# Side-chain replacements in a nanobody against a polymerase beta nucleotidyltransferase domain

The target is a polymerase beta nucleotidyltransferase domain-containing protein from Pseudomonadota.

Target sequence: MNPDVSAAHKLIRCSLPPEAAKLWLFGSRARGDARRWSDIDIAVEPLRRLPPGLLAELREMLAESSLLLDVDLVDLSAASPALRNVIKEEGIAWND

Starting nanobody, numbered sequentially along the chain: EVQLVESGGGLVQAGGSLRLSCVASGITIRNDAMAWYRQPPGNERDWVATILDGETFYADSVKGRFTVSRDNAKNTLYLQMNSLEPEDTATYYCWDEDAEIWGQGTLVTVSS

Predicted structure:
């Protein structure tokens, strides 16, 4: 596993423990056509109401971290029907 | 048995300081991703701070006032809380992401 992918998962899970949200990997890394430099596309499926602003803080934290790869976080509860279908079709559970 | 045990909570006046400890047993926390959370009375648990690979991250509400650190020799995670405000009143929990366990919590009450 790419070290940045592993570190991103841990950082996200520190703010979103398993009882708070399911995580889904999607995009090129889920399809298996990712390059080394491909973004890490993550969908967050809340299991309960998340604190307001938490995802914005998490995105800022990821952007300010030492990660080399860009991490895209999508709130699945606010996602378009089209994006929800993409994740349903190709998403890989990214849980512990 | 794997456990995290928080301590150091108590009653403190606004502007004061407290240092919380989270002692791990049954695991070594040296390389674990770990976090502090707090649960204000009647509310959900809110993320406070994270330590991962020597980097530390803080919720906006505590930046500049709280510092997370780890002492590997003592297998202990710390939260130094300065310039405490009544809004910091909560039960504070430590979380070990790698082990996926919570501590029991320690109560911090900040009075006016």
């Amino acid at each position: 596993m790419n070290p940045d992918v592993s570190a991103a998962h841990k950082l996200i899970r520190c703010s979103l423990p398993p009882e708070a949200a399911k995580l889904w990997l999607f995009g090129s890394r889920a399809r298996g056509d990712a390059r080394r430099w491909s973004d890490i596309d993550i969908a967050v499926e809340p299991l309960r109401r998340l604190p307001p602003g938490l995802l914005a803080e998490l995105r800022e934290m990821l952007a300010e971290s030492s990660l080399l790869l860009d991490v895209d976080l999508v709130d699945l509860s606010a996602a378009s029907p089209a994006l929800r279908n993409v994740i349903k079709e190709e998403g890989i559970a990214w849980n512990d | 048995e794997v456990q995290l045990v928080e301590s150091g909570g108590g009653l403190v006046q606004a502007g004061g300081s407290l240092r919380l400890s989270c002692v791990a047993s049954g695991i070594t926390i040296r390389n674990d991703a770990m976090a502090w959370y707090r649960q204000p009375p009647g509310n959900e648990r809110d993320w406070v701070a994270t330590i991962l690979d020597g980097e530390t991250f803080y919720a906006d509400s505590v930046k500049g006032r709280f510092t997370v650190s780890r002492d590997n020799a003592k297998n202990t995670l710390y939260l130094q809380m300065n310039s405490l405000e009544p809004e910091d009143t909560a039960t504070y929990y430590c979380w070990d992401e790698d082990a996926e366990i919570w501590g029991q919590g320690t109560l911090v009450t900040v009075s006016s």

All structures and changes in binding described here are computed predictions, and none has been checked by experiment.

Variant 1. With E55H in the starting nanobody, the modelled complex seems far more loosely bound. Glu55, in CDR2, hydrogen bonds to both the backbone and the side chain of Ser66 in a target loop. With histidine, the nanobody finds no reliable placement. A shorter, stiffer side chain probably cannot reproduce the carboxylate's bonding geometry, and the starting sequence remains the working design.

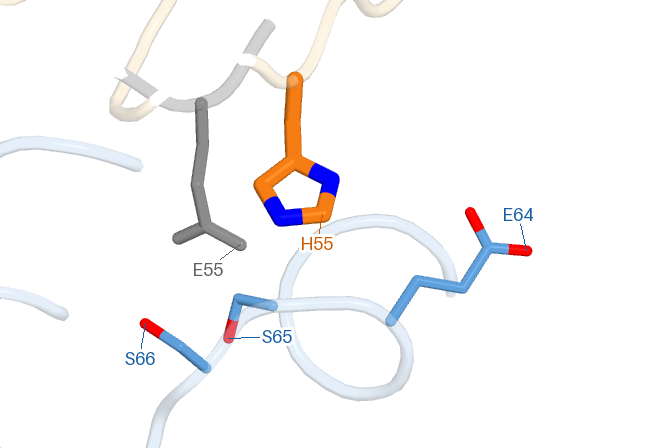
E55H beside target Glu64, Ser65 and Ser66, with the old side chain gray, the new one orange and target residues blue. These views use one predicted model apiece and draw its polar contacts as dashes; the description keeps to bonds found in a majority of the models.

Variant 2. The short version for T50R: binding is predicted to be much worse. Thr50, in CDR2, rests against Cys14 on a target helix, whereas the arginine variant yields no trustworthy complex. A long, charged side chain likely has too little room here, so threonine stays.

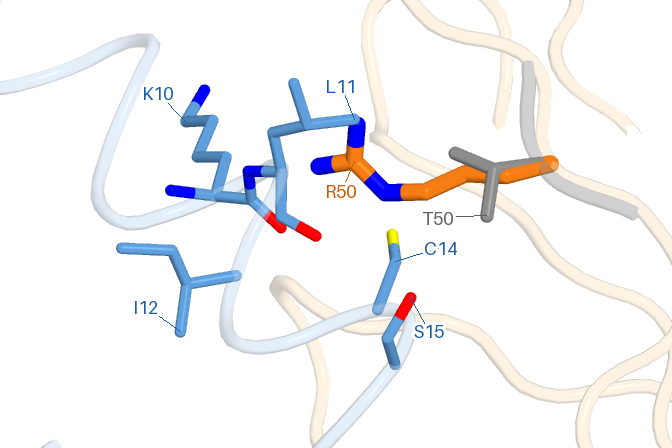
T50R laid onto the earlier pose, near target Lys10, Leu11, Cys14 and Ser15.

Variant 3. In the A33W variant, predicted recognition of the target is poorer than in the working design. Ala33, in CDR1, touches target Lys10. Tryptophan instead meets target Leu16, Ala20, Arg48 through Pro51, and Leu54, because the nanobody now docks differently. The large ring may not fit the original arrangement, and the replacement is dropped.

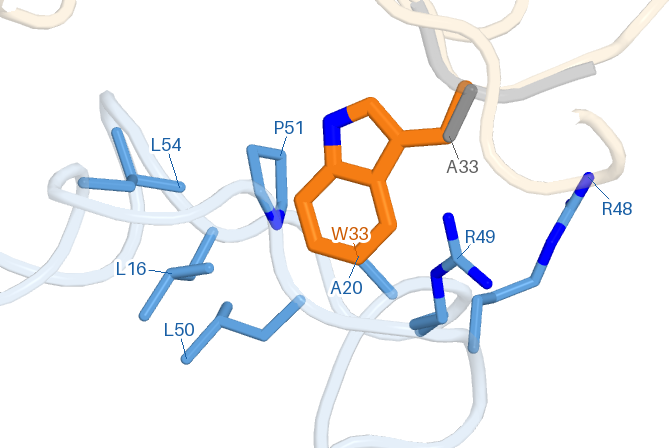
A33W with the old binder laid onto the new pose, near target Leu16, Ala20, Arg48, Leu50, Pro51 and Leu54.

Variant 4. Under T50K with F57H, interaction with the target is expected to be strongly disfavoured. Both positions lie in CDR2, where Thr50 meets target Cys14 and Phe57 covers target Leu11, Met61 and Ser65. No dependable binding mode emerges. Lysine may be too long and histidine too polar for these largely nonpolar contacts, but their effects cannot be separated. Neither is kept.

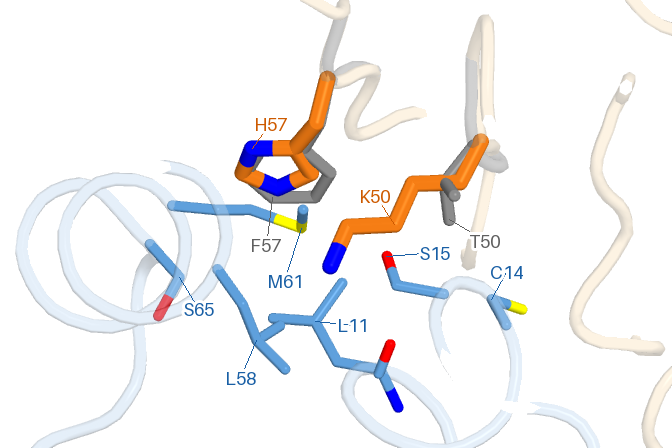
T50K and F57H laid onto the earlier pose, near target Leu11, Cys14, Ser15, Met61 and Ser65.

Variant 5. Should R30E and E100K be adopted, the target is predicted to be held more tightly. Position 30, in CDR1, makes no lasting contact as either residue. Glu100, in CDR3, lies against the target's C-terminal Asp96, putting like charges together, while Lys100 only grazes it. Elsewhere, nanobody Glu44 gains a salt bridge to target Arg48, and nanobody Leu52 leaves target Lys10. Relief of repulsion is a plausible explanation, though this pair alone cannot assign the credit. Both replacements enter the working design.

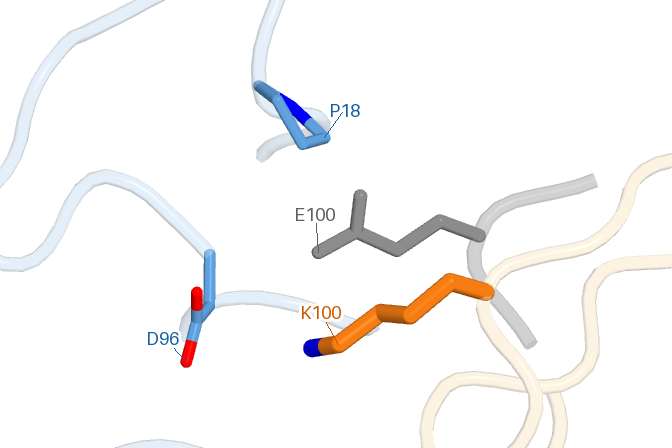
E100K near target Pro18 and Asp96.

Variant 6. The modelled interface after K100E is plausibly less stable. Restored Glu100 makes no persistent contact with the target, although nanobody Leu52 returns to target Lys10. Because Glu30 is still present, this reversal isolates position 100 and supports lysine over glutamate near the acidic target Asp96. Charges can matter without close packing. Lys100 is retained.

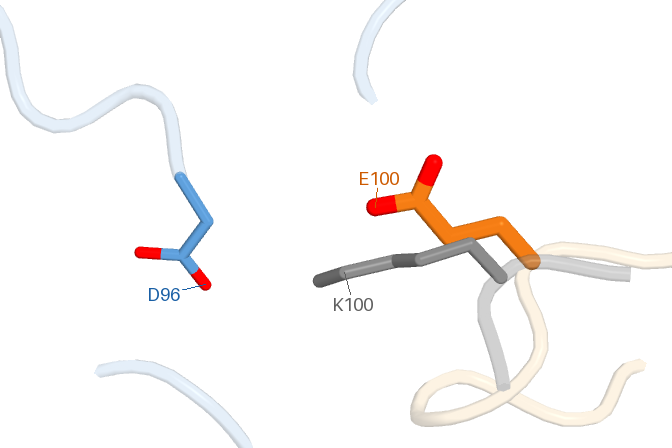
K100E near target Asp96.

Variant 7. With F57K and E97G, the predicted complex seems much more loosely bound. The working design sets Phe57 on target Leu11, Met61 and Ser65, and Glu97 of CDR3 on target Lys10, Arg13 and Cys14. The variant cannot be placed with confidence. Lysine brings charge to a greasy patch, while glycine removes a side chain and may loosen the loop. Either could be responsible, and both are discarded.

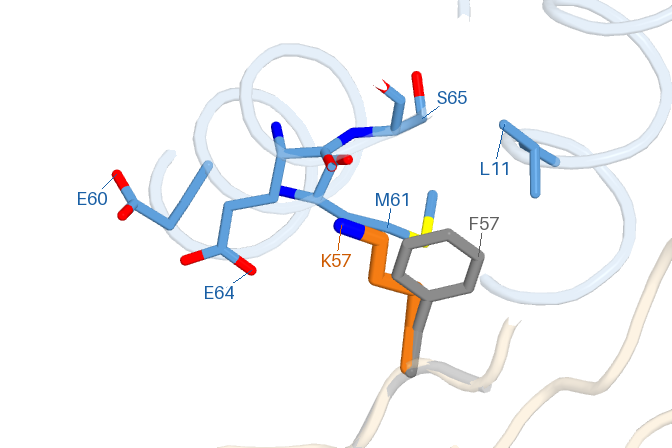
F57K laid onto the earlier pose, near target Leu11, Met61, Glu64 and Ser65.

Variant 8. The short version for E97Y: likely far worse binding in the model. Nanobody Glu97 fits against the helix bearing target Lys10, Arg13 and Cys14, but tyrosine leaves the docking unresolved. A rigid aromatic ring may be too bulky for that space. The working design is unchanged.

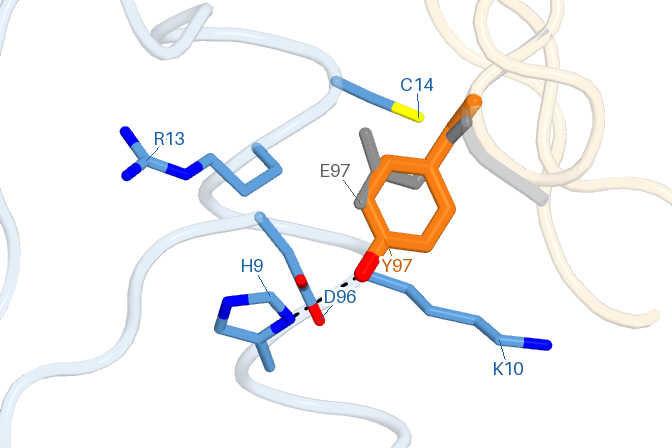
E97Y near target His9, Lys10, Arg13, Cys14 and Asp96.

Variant 9. In the variant combining F57Y and E97N, computed recognition of the target is about equal to that of the working design. Tyr57 keeps phenylalanine's partners, and Asn97 holds target Arg13 and Cys14 while giving up Lys10. Among other shifts, nanobody Tyr37 gains a hydrogen bond to the backbone of target Ser15, and nanobody Glu55 loses its bond to the backbone of target Ser66. Position 97 apparently need not be acidic, although opposing effects could be cancelling here. The pair is not carried forward.

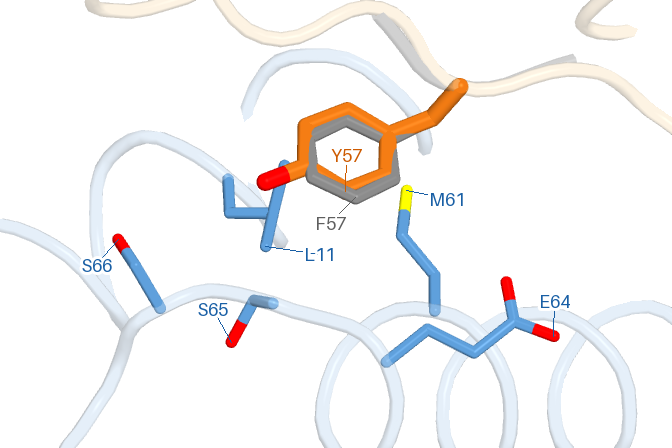
F57Y near target Leu11, Met61, Ser65 and Ser66.

Variant 10. Under E55Y with F57N, the predicted interaction is heavily disfavoured. Nanobody Glu55 lies along target Ser65 and bonds to Ser66, next to the patch that Phe57 covers. The variant gives no credible complex. It removes both the carboxylate and the neighbouring hydrophobic contact, so either loss might explain the result, and both replacements are set aside.

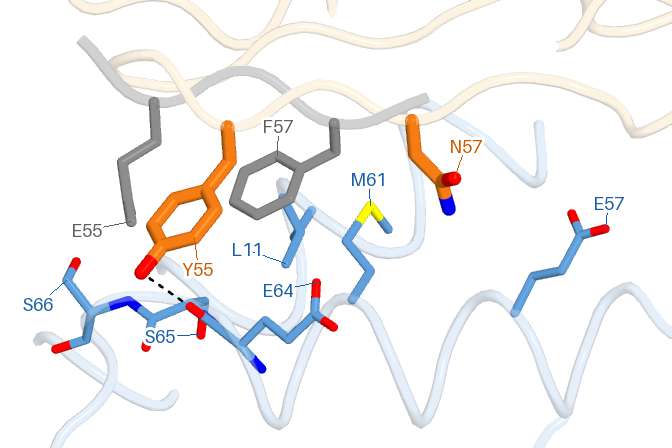
E55Y and F57N near target Leu11, Met61, Ser65 and Ser66.

Variant 11. Should L52V be adopted, the target is expected to be held more tightly. Leucine and valine at this CDR2 position both touch target Leu11, so the differences lie elsewhere. Nanobody Thr50 gains a hydrogen bond to target Ser15, and nanobody Trp95 and Trp102 settle against target Pro18. Meanwhile, nanobody Tyr37 stops packing against target Cys14, and Glu97 leaves target Lys10. The shorter side chain may let the surfaces seat better while preserving the hydrophobic contact. Val52 joins the working design.

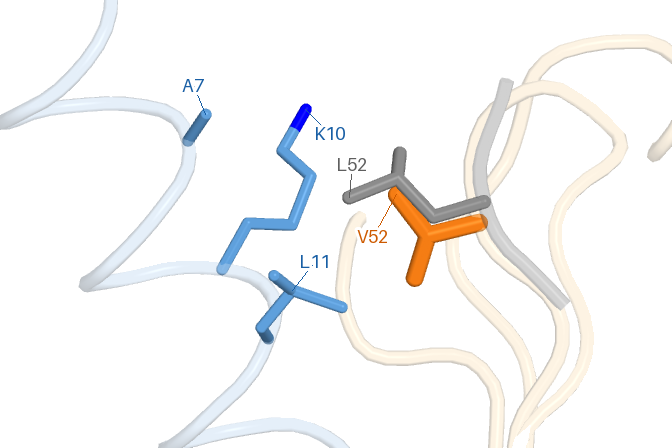
L52V near target Ala7, Lys10 and Leu11.

Variant 12. The computed interface after E55D is plausibly far less stable. Aspartate keeps the charge of nanobody Glu55 but is one methylene shorter, and no convincing pose is found. Together with the histidine result, this suggests that bonding to target Ser66 depends on reach and geometry, with charge alone being insufficient. Glutamate stays.

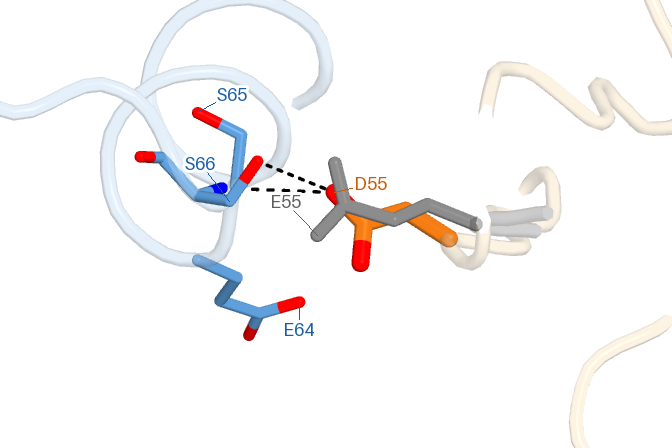
E55D near target Glu64, Ser65 and Ser66.

Variant 13. With A35L and T50S, the complex seems far more loosely bound in the prediction. Ala35 of CDR1 and Thr50 of CDR2 both touch target Cys14, and Thr50 also bonds to target Ser15. The variant has no well-defined position on the target. Leucine may crowd the cysteine, or serine may lack a useful methyl group. The pair does not distinguish these possibilities and is dropped.

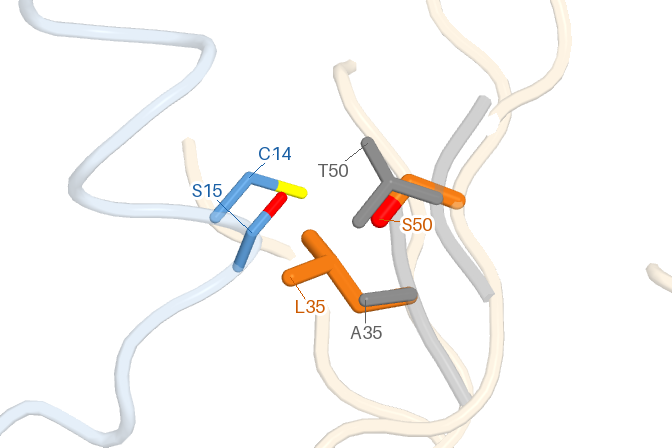
A35L and T50S laid onto the earlier pose, near target Cys14 and Ser15.

Variant 14. The short version for F57Y on its own: predicted binding is likely worse. The ring still covers target Leu11, Met61 and Ser65. However, nanobody Glu55 loses its bond to the backbone of target Ser66, as it did in variant 9, and nanobody Trp102 leaves target Pro18. The added hydroxyl may disturb the neighbouring hydrogen bonding, so Phe57 remains.

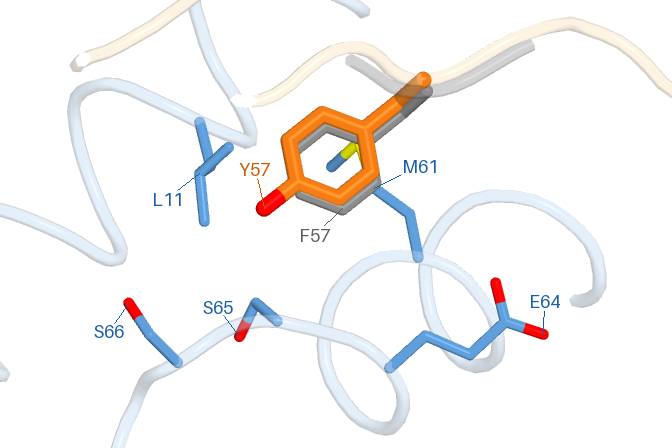
F57Y near target Leu11, Met61, Glu64, Ser65 and Ser66.

Variant 15. In the F57S variant, modelled recognition is much poorer than in the working design. Serine gives up the ring's packing and merely brushes target Ser15, Glu57 and Met61. Nanobody Trp47 moves from target Met61 to Leu54, while nanobody Tyr37 and Glu55 lose bonds to the target backbone. New interactions, including a salt bridge from nanobody Lys63 to target Glu57, do not compensate. The phenyl ring appears to anchor this side of the interface and is retained.

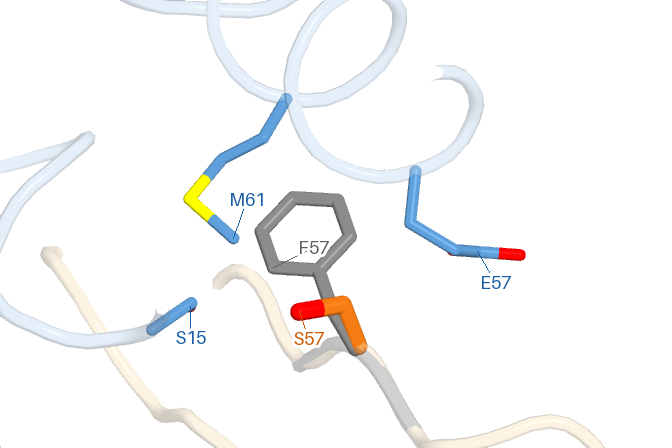
F57S with the old binder laid onto the new pose, near target Ser15, Glu57 and Met61.

Variant 16. Under T50I, interaction with the target is predicted to be disfavoured. Isoleucine touches target Cys14, Ser15 and Met61 but cannot make threonine's hydrogen bond to Ser15. Nanobody Tyr37 regains target Cys14 yet loses its bond to the backbone of target Leu16, and nanobody Asp60 and Glu97 lose packing. Extra bulk, the missing hydroxyl or both may outweigh the broader contact. Thr50 stays.

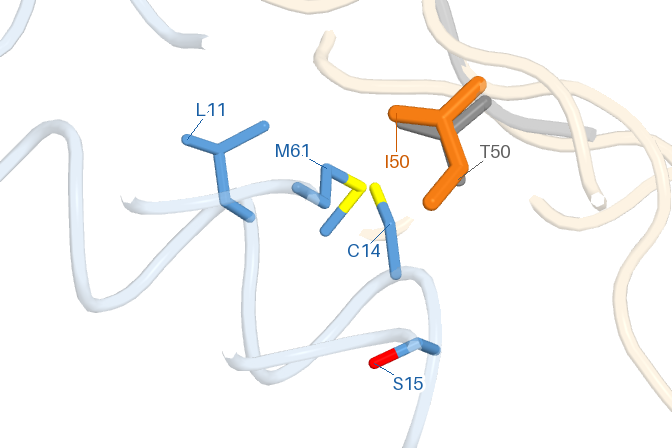
T50I near target Leu11, Cys14, Ser15 and Met61.

Variant 17. Should W95S be adopted, the model expects the target to be held far more weakly. Trp95, in CDR3, lies against target Pro18, and with serine no reliable complex forms. Aromatic faces suit proline rings, and serine offers no comparable surface. Tryptophan may also support the nanobody's own loop, and it is kept.

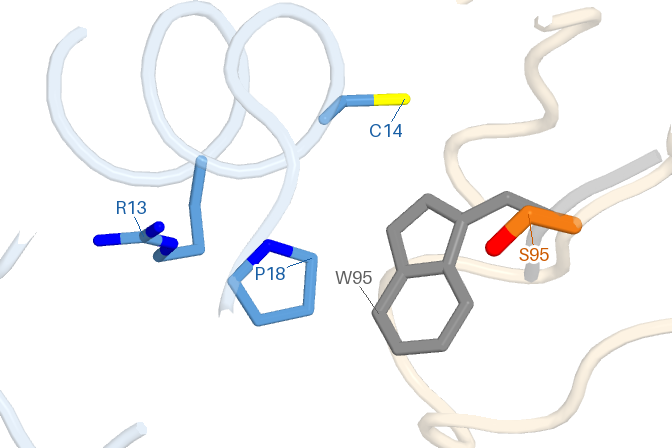
W95S laid onto the earlier pose, near target Arg13, Cys14 and Pro18.

Variant 18. The predicted interface after E97A is plausibly more stable. Alanine keeps glutamate's contacts with target Arg13 and Cys14. Nanobody Tyr37 regains packing on target Cys14 and bonds to the backbone of Ser15 in place of Leu16, while nanobody Glu55 picks up target Ser65. Nanobody Trp47 and Thr50 give up their interactions with target Ser15. A methyl group seems sufficient here and may let the helix seat more comfortably, which fits the poor result with tyrosine. Ala97 enters the working design.

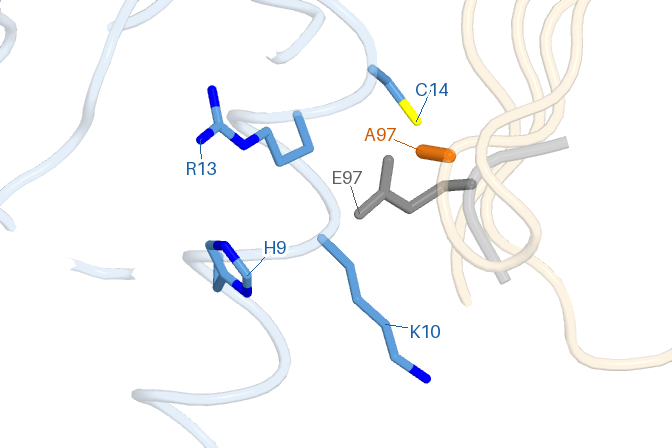
E97A near target His9, Lys10, Arg13 and Cys14.

The best design overall carries R30E, L52V, E97A and E100K. It has a confidently modelled interface and is predicted to bind far better than the starting nanobody.

Final sequence: EVQLVESGGGLVQAGGSLRLSCVASGITIENDAMAWYRQPPGNERDWVATIVDGETFYADSVKGRFTVSRDNAKNTLYLQMNSLEPEDTATYYCWDADAKIWGQGTLVTVSS

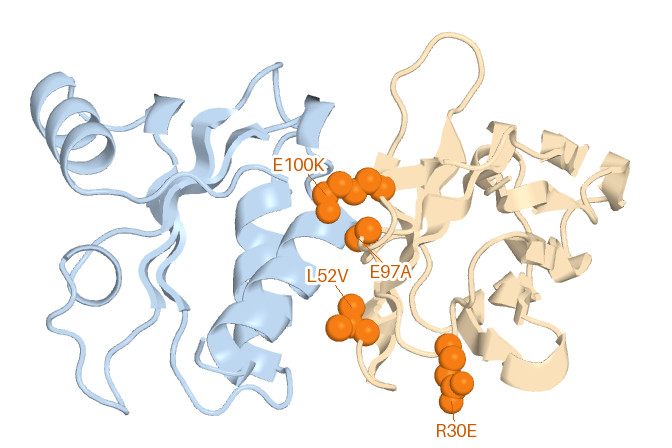
The whole final complex, with the target pale blue, the nanobody pale orange and the side chains that differ from the start as orange spheres.

Against this target, the predictions favour compact side chains facing the helix from Lys10 to Ser15: nanobody Ala33, Thr50, Val52 and Ala97. Ala35 also meets this helix, though it was only varied in a pair. Larger residues at nanobody positions 33, 50 and 97 fare worse. Aromatic rings flank this centre, with nanobody Phe57 on target Leu11 and Met61, and nanobody Trp95 on target Pro17 and Pro18. Serine is very costly at either position, and even tyrosine falls short at 57.

Among polar contacts, the predictions favour the full reach of nanobody Glu55 toward target Ser66, and lysine over glutamate at nanobody position 100 near target Asp96. Nanobody Tyr37, Trp47, Asp98 and Trp102 also line the interface but were never varied, and the separate value of Glu30 is unknown. The changes to avoid are crowding the helix, stripping away the flanking rings, shortening Glu55 and placing an acid beside the target's C-terminus.